# A minibinder against a bacterial MoaD/ThiS family protein

The target is a MoaD/ThiS family protein from Bacteria.

Target sequence: MKVINLQIKFVGIPLKNVKKKDYFLTIKTNQENITLKDVLQALSEKGIYVDLNLPGILVLINGINYQFLGGLHSEIKNGALLVITTFAGGG

Starting binder sequence: GLSASEKLVKKIEKFIKKVKSKPKHTDKEKKKLRKKQNKIFDELAEADLSDPKVREAANKFKELFNNGVKLGNPGEPISEKELQKRKAKYLKSQ

Everything that follows, structures and outcomes alike, was computed by a model judging the interface; nothing was measured.

## The loop by Ile64 and helix 2 by Lys9

The first step was a single mutation in a binder loop, Lys70 to Val. Put simply, it was predicted to make the binder hold the target less tightly, so the starting design remained the current lead. Lys70 had packed against the target's Ile64, and Val70 did the same. The losses appeared on helix 4, where Arg86 no longer packed on Phe24 and Ser93 lost its backbone hydrogen bond to Lys20. The contacts at position 70 itself do not explain the drop.

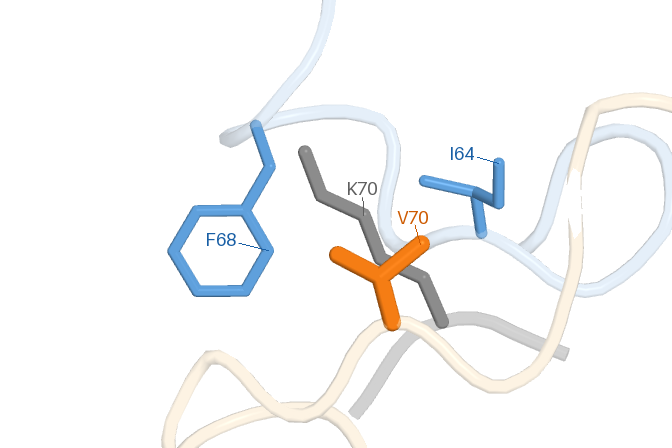
Lys70 to Val beside the target's Ile64 and Phe68, with the old side chain in gray, the new one in orange and target residues in blue. Each close-up shows one of several predicted models, with close polar atoms joined by dashes; the description keeps to bonds found in a majority of the models.

The next step paired Asp42 to Tyr, on helix 2, with Leu71 to Gln, in the loop. Predicted binding after this pair was much weaker, and the lead stood. Asp42 had formed a salt bridge with the target's Lys9 and packed on Lys21, although it also sat near the like-charged Asp22. Leu71 had only grazed Gly63. The model could not place the variant reliably, so no new contacts can be read. Tyrosine cannot replace aspartate's negative charge opposite Lys9, which may be part of the reason.

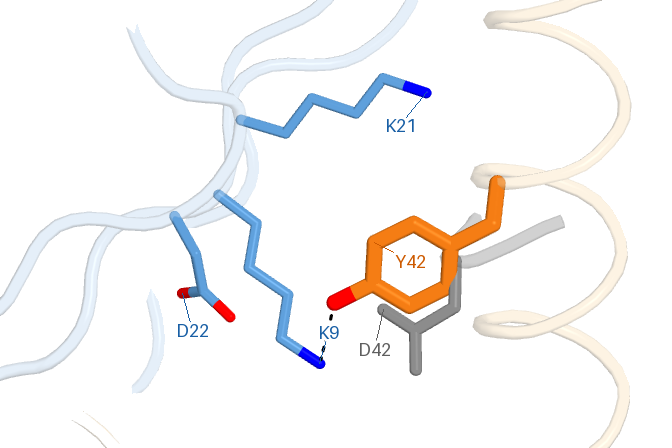
Asp42 to Tyr near the target's Lys9, Lys21 and Asp22.

## Helix 4 along Gln7, Phe24 and Asn78

Two neighbors on helix 4 changed together: Arg86 to Asn and Lys87 to Glu. In the model, the pair rendered the binder stickier toward the target, and it became the current lead. Arg86 had hydrogen-bonded to the target's Gln7 and packed on Phe24; Asn86 kept both contacts and also packed on Gln7. Residue 87 rested on Phe24 before and after. Nearby, the binder's Tyr90 gained packing on Lys20 but lost Tyr23. Removing two positive charges from a helix that also meets Lys20 may have helped, though the two mutations were never separated.

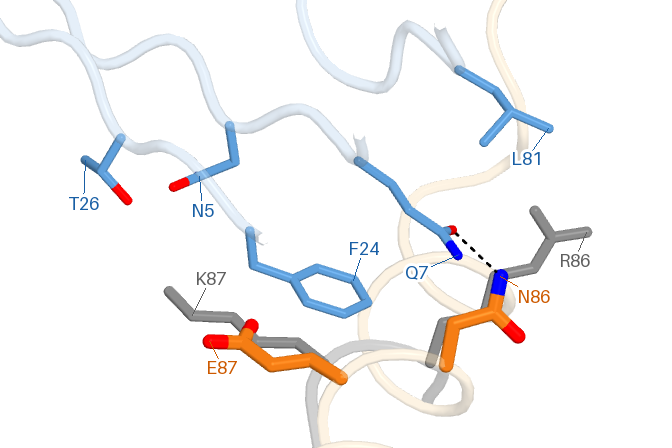
Arg86 to Asn and Lys87 to Glu near the target's Asn5, Gln7, Phe24, Thr26 and Leu81.

The following step combined Gly72 to Leu, in the loop, with Glu80 to Gln, on helix 4. With both in place, predicted binding fell sharply, and the lead was kept. Gln80 preserved the hydrogen bond that Glu80 had made to the target's Asn78. Gly72 had brushed Asn62 and Ile64, whereas Leu72 found no lasting contact. Elsewhere, Arg34 lost both its hydrogen bond to Asn62 and its packing there, and Leu49 came away from Phe87. A bulky leucine in place of glycine may have disturbed the loop, but the pair leaves this open.

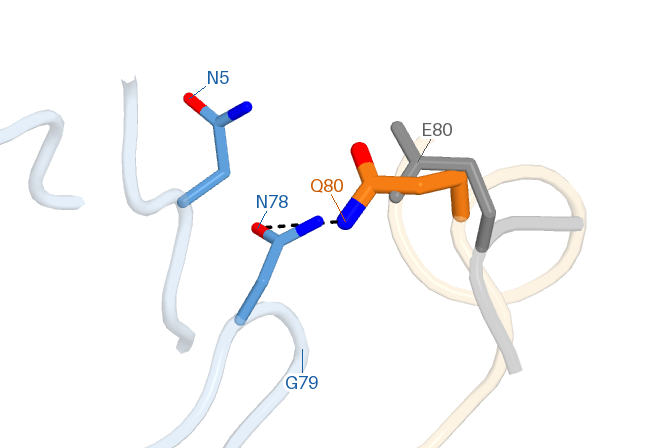
Glu80 to Gln near the target's Asn5, Asn78 and Gly79.

## The polar edge at Asn62

Glu46 to Ser, on helix 2, was then joined with Glu76 to Phe, in the loop. The two made predicted binding far weaker, so neither was carried forward. Glu46 had lightly touched the target's Lys21, and Ser46 lost that touch. Phe76 gained only marginal contact with Asn62 and Gly63. The binder also shifted on the target: Pro77 moved onto Ile64 and Ile78 onto Asn62, while Lys70 and Pro74 left Ile64 and Arg34 lost its hydrogen bond to Asn62. One plausible reason is that a large aromatic ring found no hydrophobic partner here.

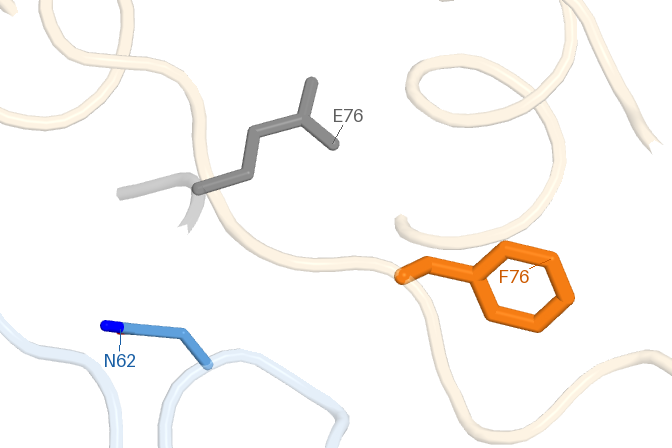
Glu76 to Phe near the target's Asn62, with the old binder laid onto the new pose.

Arg34 to Gln, on helix 2, came next as a single mutation. Put simply, the binder was predicted to hold the target about as well as before, and the lead was left unchanged. Arg34 had packed on the target's Asn62 and hydrogen-bonded to its side chain. Gln34 instead hydrogen-bonded to the Asn62 backbone, while Glu80 lost its bond to Asn78. Both side chains are polar and both reached Asn62, which probably explains the near tie.

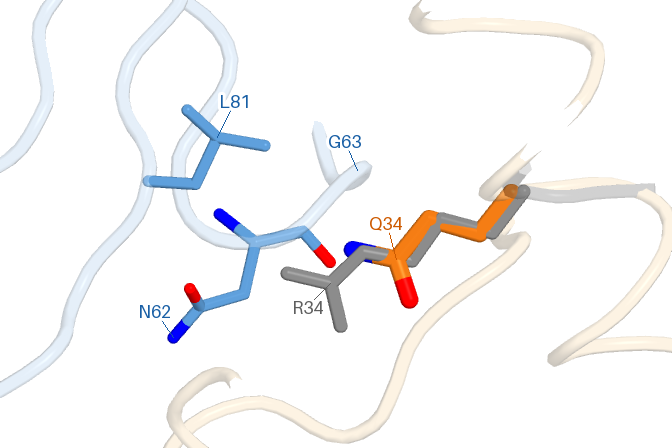
Arg34 to Gln near the target's Asn62, Gly63 and Leu81.

## The hydrophobic center around Leu58 and Leu60

This step joined Asn66 to Tyr, at helix 3, with Gly68 to Leu, in the loop after it. Predicted binding after the change was far weaker, and the lead held. Asn66 had hydrogen-bonded to the target's Asn65. Tyr66 turned to the backbone of Ile57 and packed on Leu58, while Leu68 lost the faint touch that the binder's Gly68 had made on the target's Phe68. Lys70 also left Ile64, and Glu80 lost Asn78. The added bulk at both positions may have cost more than the new contacts returned.

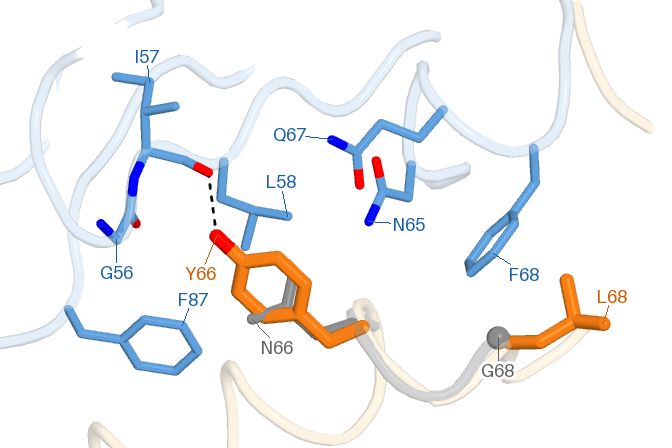
Asn66 to Tyr and Gly68 to Leu near the target's Gly56, Ile57, Leu58, Asn65, Gln67, Phe68 and Phe87.

Next came Phe41 to Ala, on helix 2, together with Val69 to Trp, in the loop. In the model, this pair left the binder far less sticky toward the target, and the lead survived. Phe41 had packed against the target's Val11, Leu60 and Val83; Val69 had merely skimmed Gly63. Again the predicted placement was too uncertain to yield contacts. Alanine is too small to fill the space of a phenylalanine, a likely contributor, though Trp69 may share the blame.

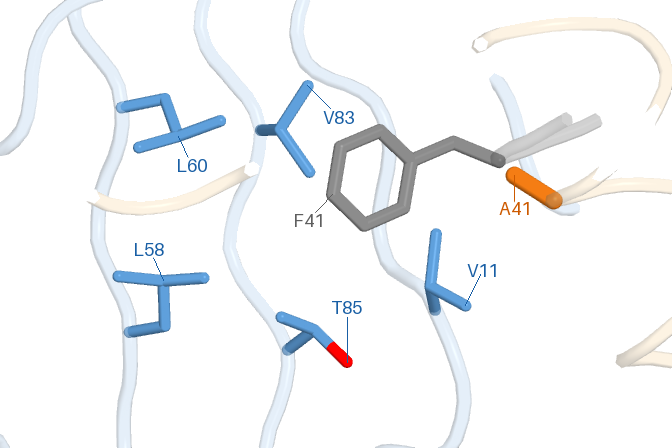
Phe41 to Ala near the target's Val11, Leu58, Leu60, Val83 and Thr85, with the variant laid onto the earlier design's pose.

## The loop beside Gly79

Ile78 to His was a single mutation in the loop before helix 4. With it in place, predicted binding fell, and Ile78 stayed in the lead. The backbone-to-backbone hydrogen bond with the target's Gly79 survived, and His78 even packed on Leu81, but Arg34 lost its hydrogen bond to Asn62. Histidine is more polar than isoleucine, which may suit a place beside Leu81 less well.

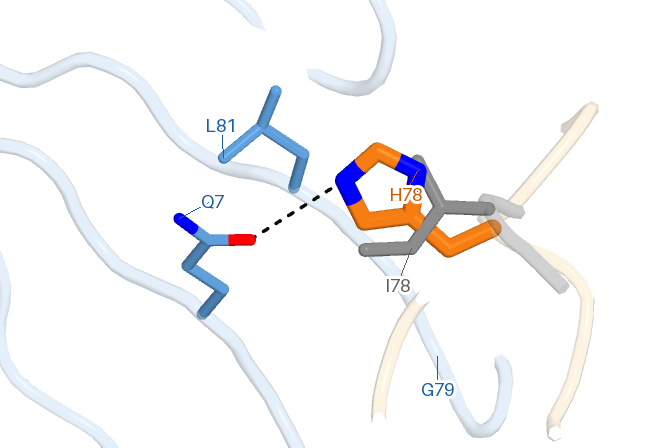
Ile78 to His near the target's Gln7, Gly79 and Leu81.

## Helix 3 against Phe87

Two helix 3 residues changed together: Ala58 to Phe and Lys62 to Leu. The pair made predicted binding stronger and became the new lead. Ala58 had touched the target's Phe87; Phe58 reached Val11, Thr86 and Ala88. Lys62 had hydrogen-bonded to the Gly56 backbone and packed on Leu58 and Phe87. Leu62 gave up that bond, kept the packing and added Thr85. Asn59 also gained contacts with Phe87 and the Ala88 backbone. More hydrophobic surface against a largely hydrophobic patch is a reasonable explanation, but the credit cannot be divided.

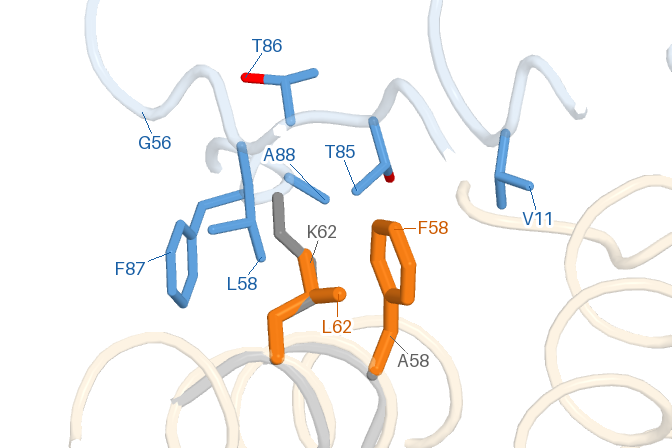
Lys62 to Leu and Ala58 to Phe near the target's Val11, Gly56, Leu58, Thr85, Thr86, Phe87 and Ala88.

Leu62 to Phe was then tried with Leu83 to Tyr, on helix 4. Put simply, the binder was predicted to grip the target about as tightly as before, and the lead was retained. Phe62 kept Leu62's contacts with the target and added Val11, Leu60 and Val83. Tyr83 held Asn5 and Phe24, exchanging Gln7 for Leu6. Meanwhile, Phe41 lost Val11 and Arg55 lost Ala88. Gains and losses may simply have balanced.

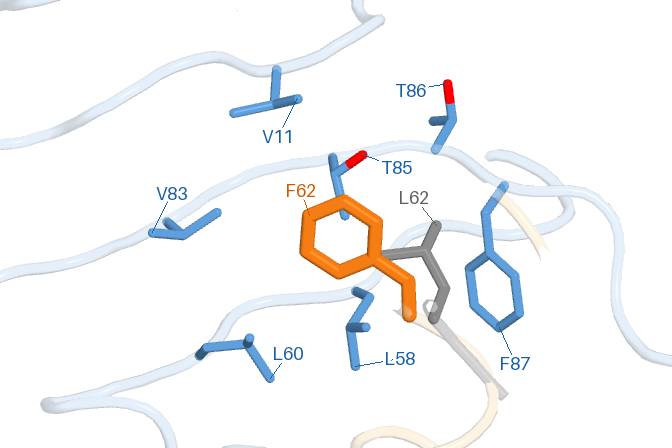
Leu62 to Phe near the target's Val11, Leu58, Leu60, Val83, Thr85, Thr86 and Phe87.

## Helix 2 beside Lys21 and Leu81

Ala45 to Pro, within helix 2, was a single mutation. Predicted binding after it was weaker, so Ala45 remained. Ala45 had packed on the target's Lys21, a contact that Pro45 reduced to a light touch, even as Leu44 gained Val11. Proline tends to disrupt helices, which probably mattered here.

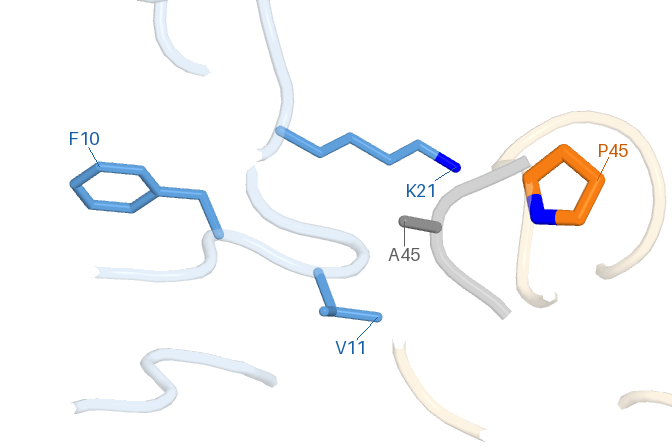
Ala45 to Pro near the target's Phe10, Val11 and Lys21.

Asn38 to Val, on helix 2, was next combined with Leu62 to Tyr, on helix 3. In the model, the pair made the binder less sticky toward the target, and the lead did not change. Val38 packed on the target's Lys9 and Leu81, where Asn38 had barely met Leu81. Tyr62 hydrogen-bonded to the Gly56 backbone and still packed on Leu58 and Phe87. Phe58 lost Val11, however, and Asn66 lost Phe87. With so many contacts gained, the contacts alone do not explain the decline.

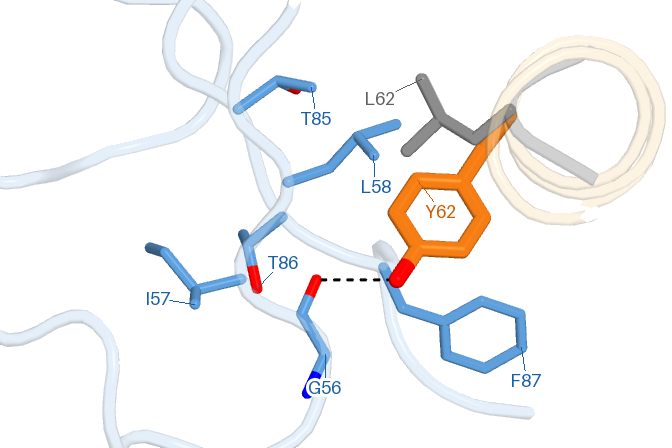
Leu62 to Tyr near the target's Gly56, Ile57, Leu58, Thr85, Thr86 and Phe87.

## Helix 4 and the loop leading into it

Leu83 to Phe, on helix 4, was tried alone. With it in place, predicted binding stayed about level, and Leu83 was kept. Phe83 held the target's Asn5, Gln7 and Phe24 and added Leu6 and Gly79, while Ile78 lost its backbone hydrogen bond with Gly79 and Tyr90 lost Lys20. Both side chains are hydrophobic, consistent with the small difference.

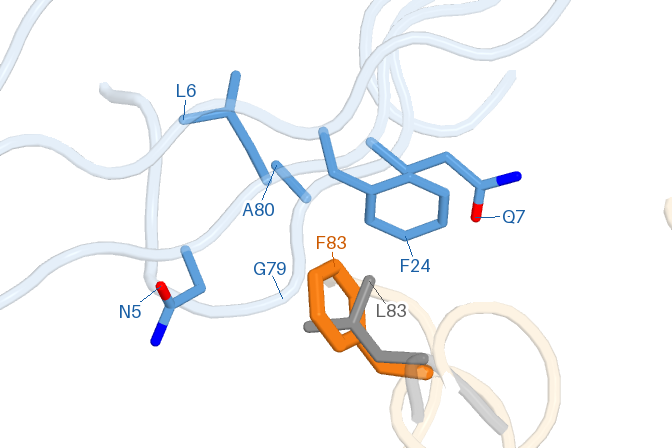
Leu83 to Phe near the target's Asn5, Leu6, Gln7, Phe24, Gly79 and Ala80.

Pro77 to Gly followed, again alone, in the loop before helix 4. It made predicted binding stronger and became the new lead. Pro77 had packed on the target's Asn78 and Gly79, whereas Gly77 made only passing contact with Asn62, Gly79 and Ala80. The gains lay elsewhere: Gln37 hydrogen-bonded to the Gly63 backbone, Ile78 packed on Gln7, and Ser93 gained a side-chain hydrogen bond to Lys20. Glycine's flexibility may have let the binder settle better.

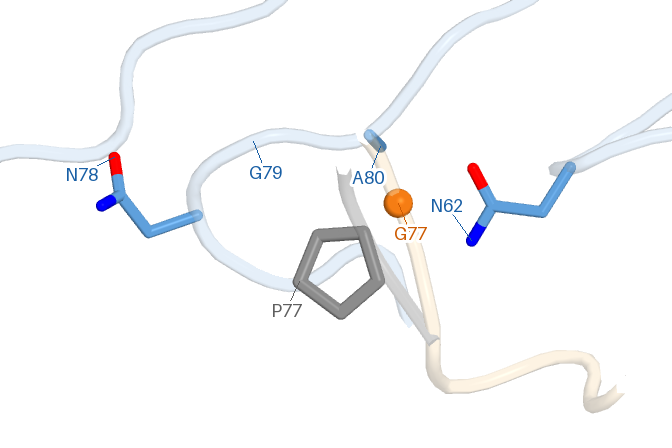
Pro77 to Gly near the target's Asn62, Asn78, Gly79 and Ala80.

Glu46 to Asp, on helix 2, was paired with Tyr90 to Ser, on helix 4. Put simply, the binder was predicted to stick to the target about as well as before, and the lead stayed in place. Asp46 kept the salt bridge to the target's Lys21, as its matching charge would suggest. Ser90 still packed on Phe24 but lost Lys20, and Ser93 lost its side-chain hydrogen bond to Lys20.

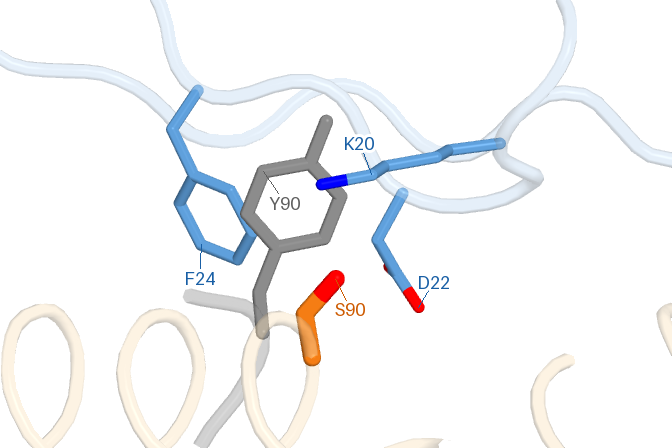
Tyr90 to Ser near the target's Lys20, Asp22 and Phe24.

## The resulting design

The overall best was the Pro77 to Gly design, which also carried Ala58 to Phe, Lys62 to Leu, Arg86 to Asn and Lys87 to Glu. Its predicted binding was far stronger than the starting design's.

Final binder sequence: GLSASEKLVKKIEKFIKKVKSKPKHTDKEKKKLRKKQNKIFDELAEADLSDPKVREAFNKFLELFNNGVKLGNPGEGISEKELQKNEAKYLKSQ

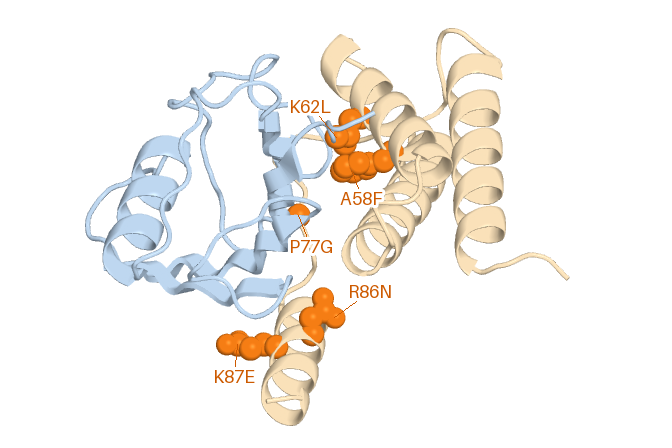
The whole final complex, with the target in pale blue, the binder in pale orange and the side chains that differ from the start as orange spheres.

## What this target wants from a binder

The predictions favor a hydrophobic core. Phe41 fills the space by Val11, Leu60 and Val83, and its loss to alanine coincided with a collapse, though Val69 changed too. On helix 3, Phe58 and Leu62 suit the patch around Phe87 as a pair. Phenylalanine at 62 held level and tyrosine did worse, each alongside another mutation. Position 83 accepts leucine or phenylalanine, and isoleucine at 78 is favored over histidine.

Around that core, polar partners matter. An acid at 42 faces Lys9, and an acid at 46 faces Lys21; the evidence for both comes from paired mutations. Arginine or glutamine at 34 serves Asn62. Asn86 and Glu87 are favored together beside Gln7 and Phe24, and lysine is preferred to valine at 70.

The predictions advise against proline at 45, within helix 2, and favor glycine over proline at 77. They also urge caution with added bulk at loop positions 68, 72 and 76, although each was tested only alongside another change.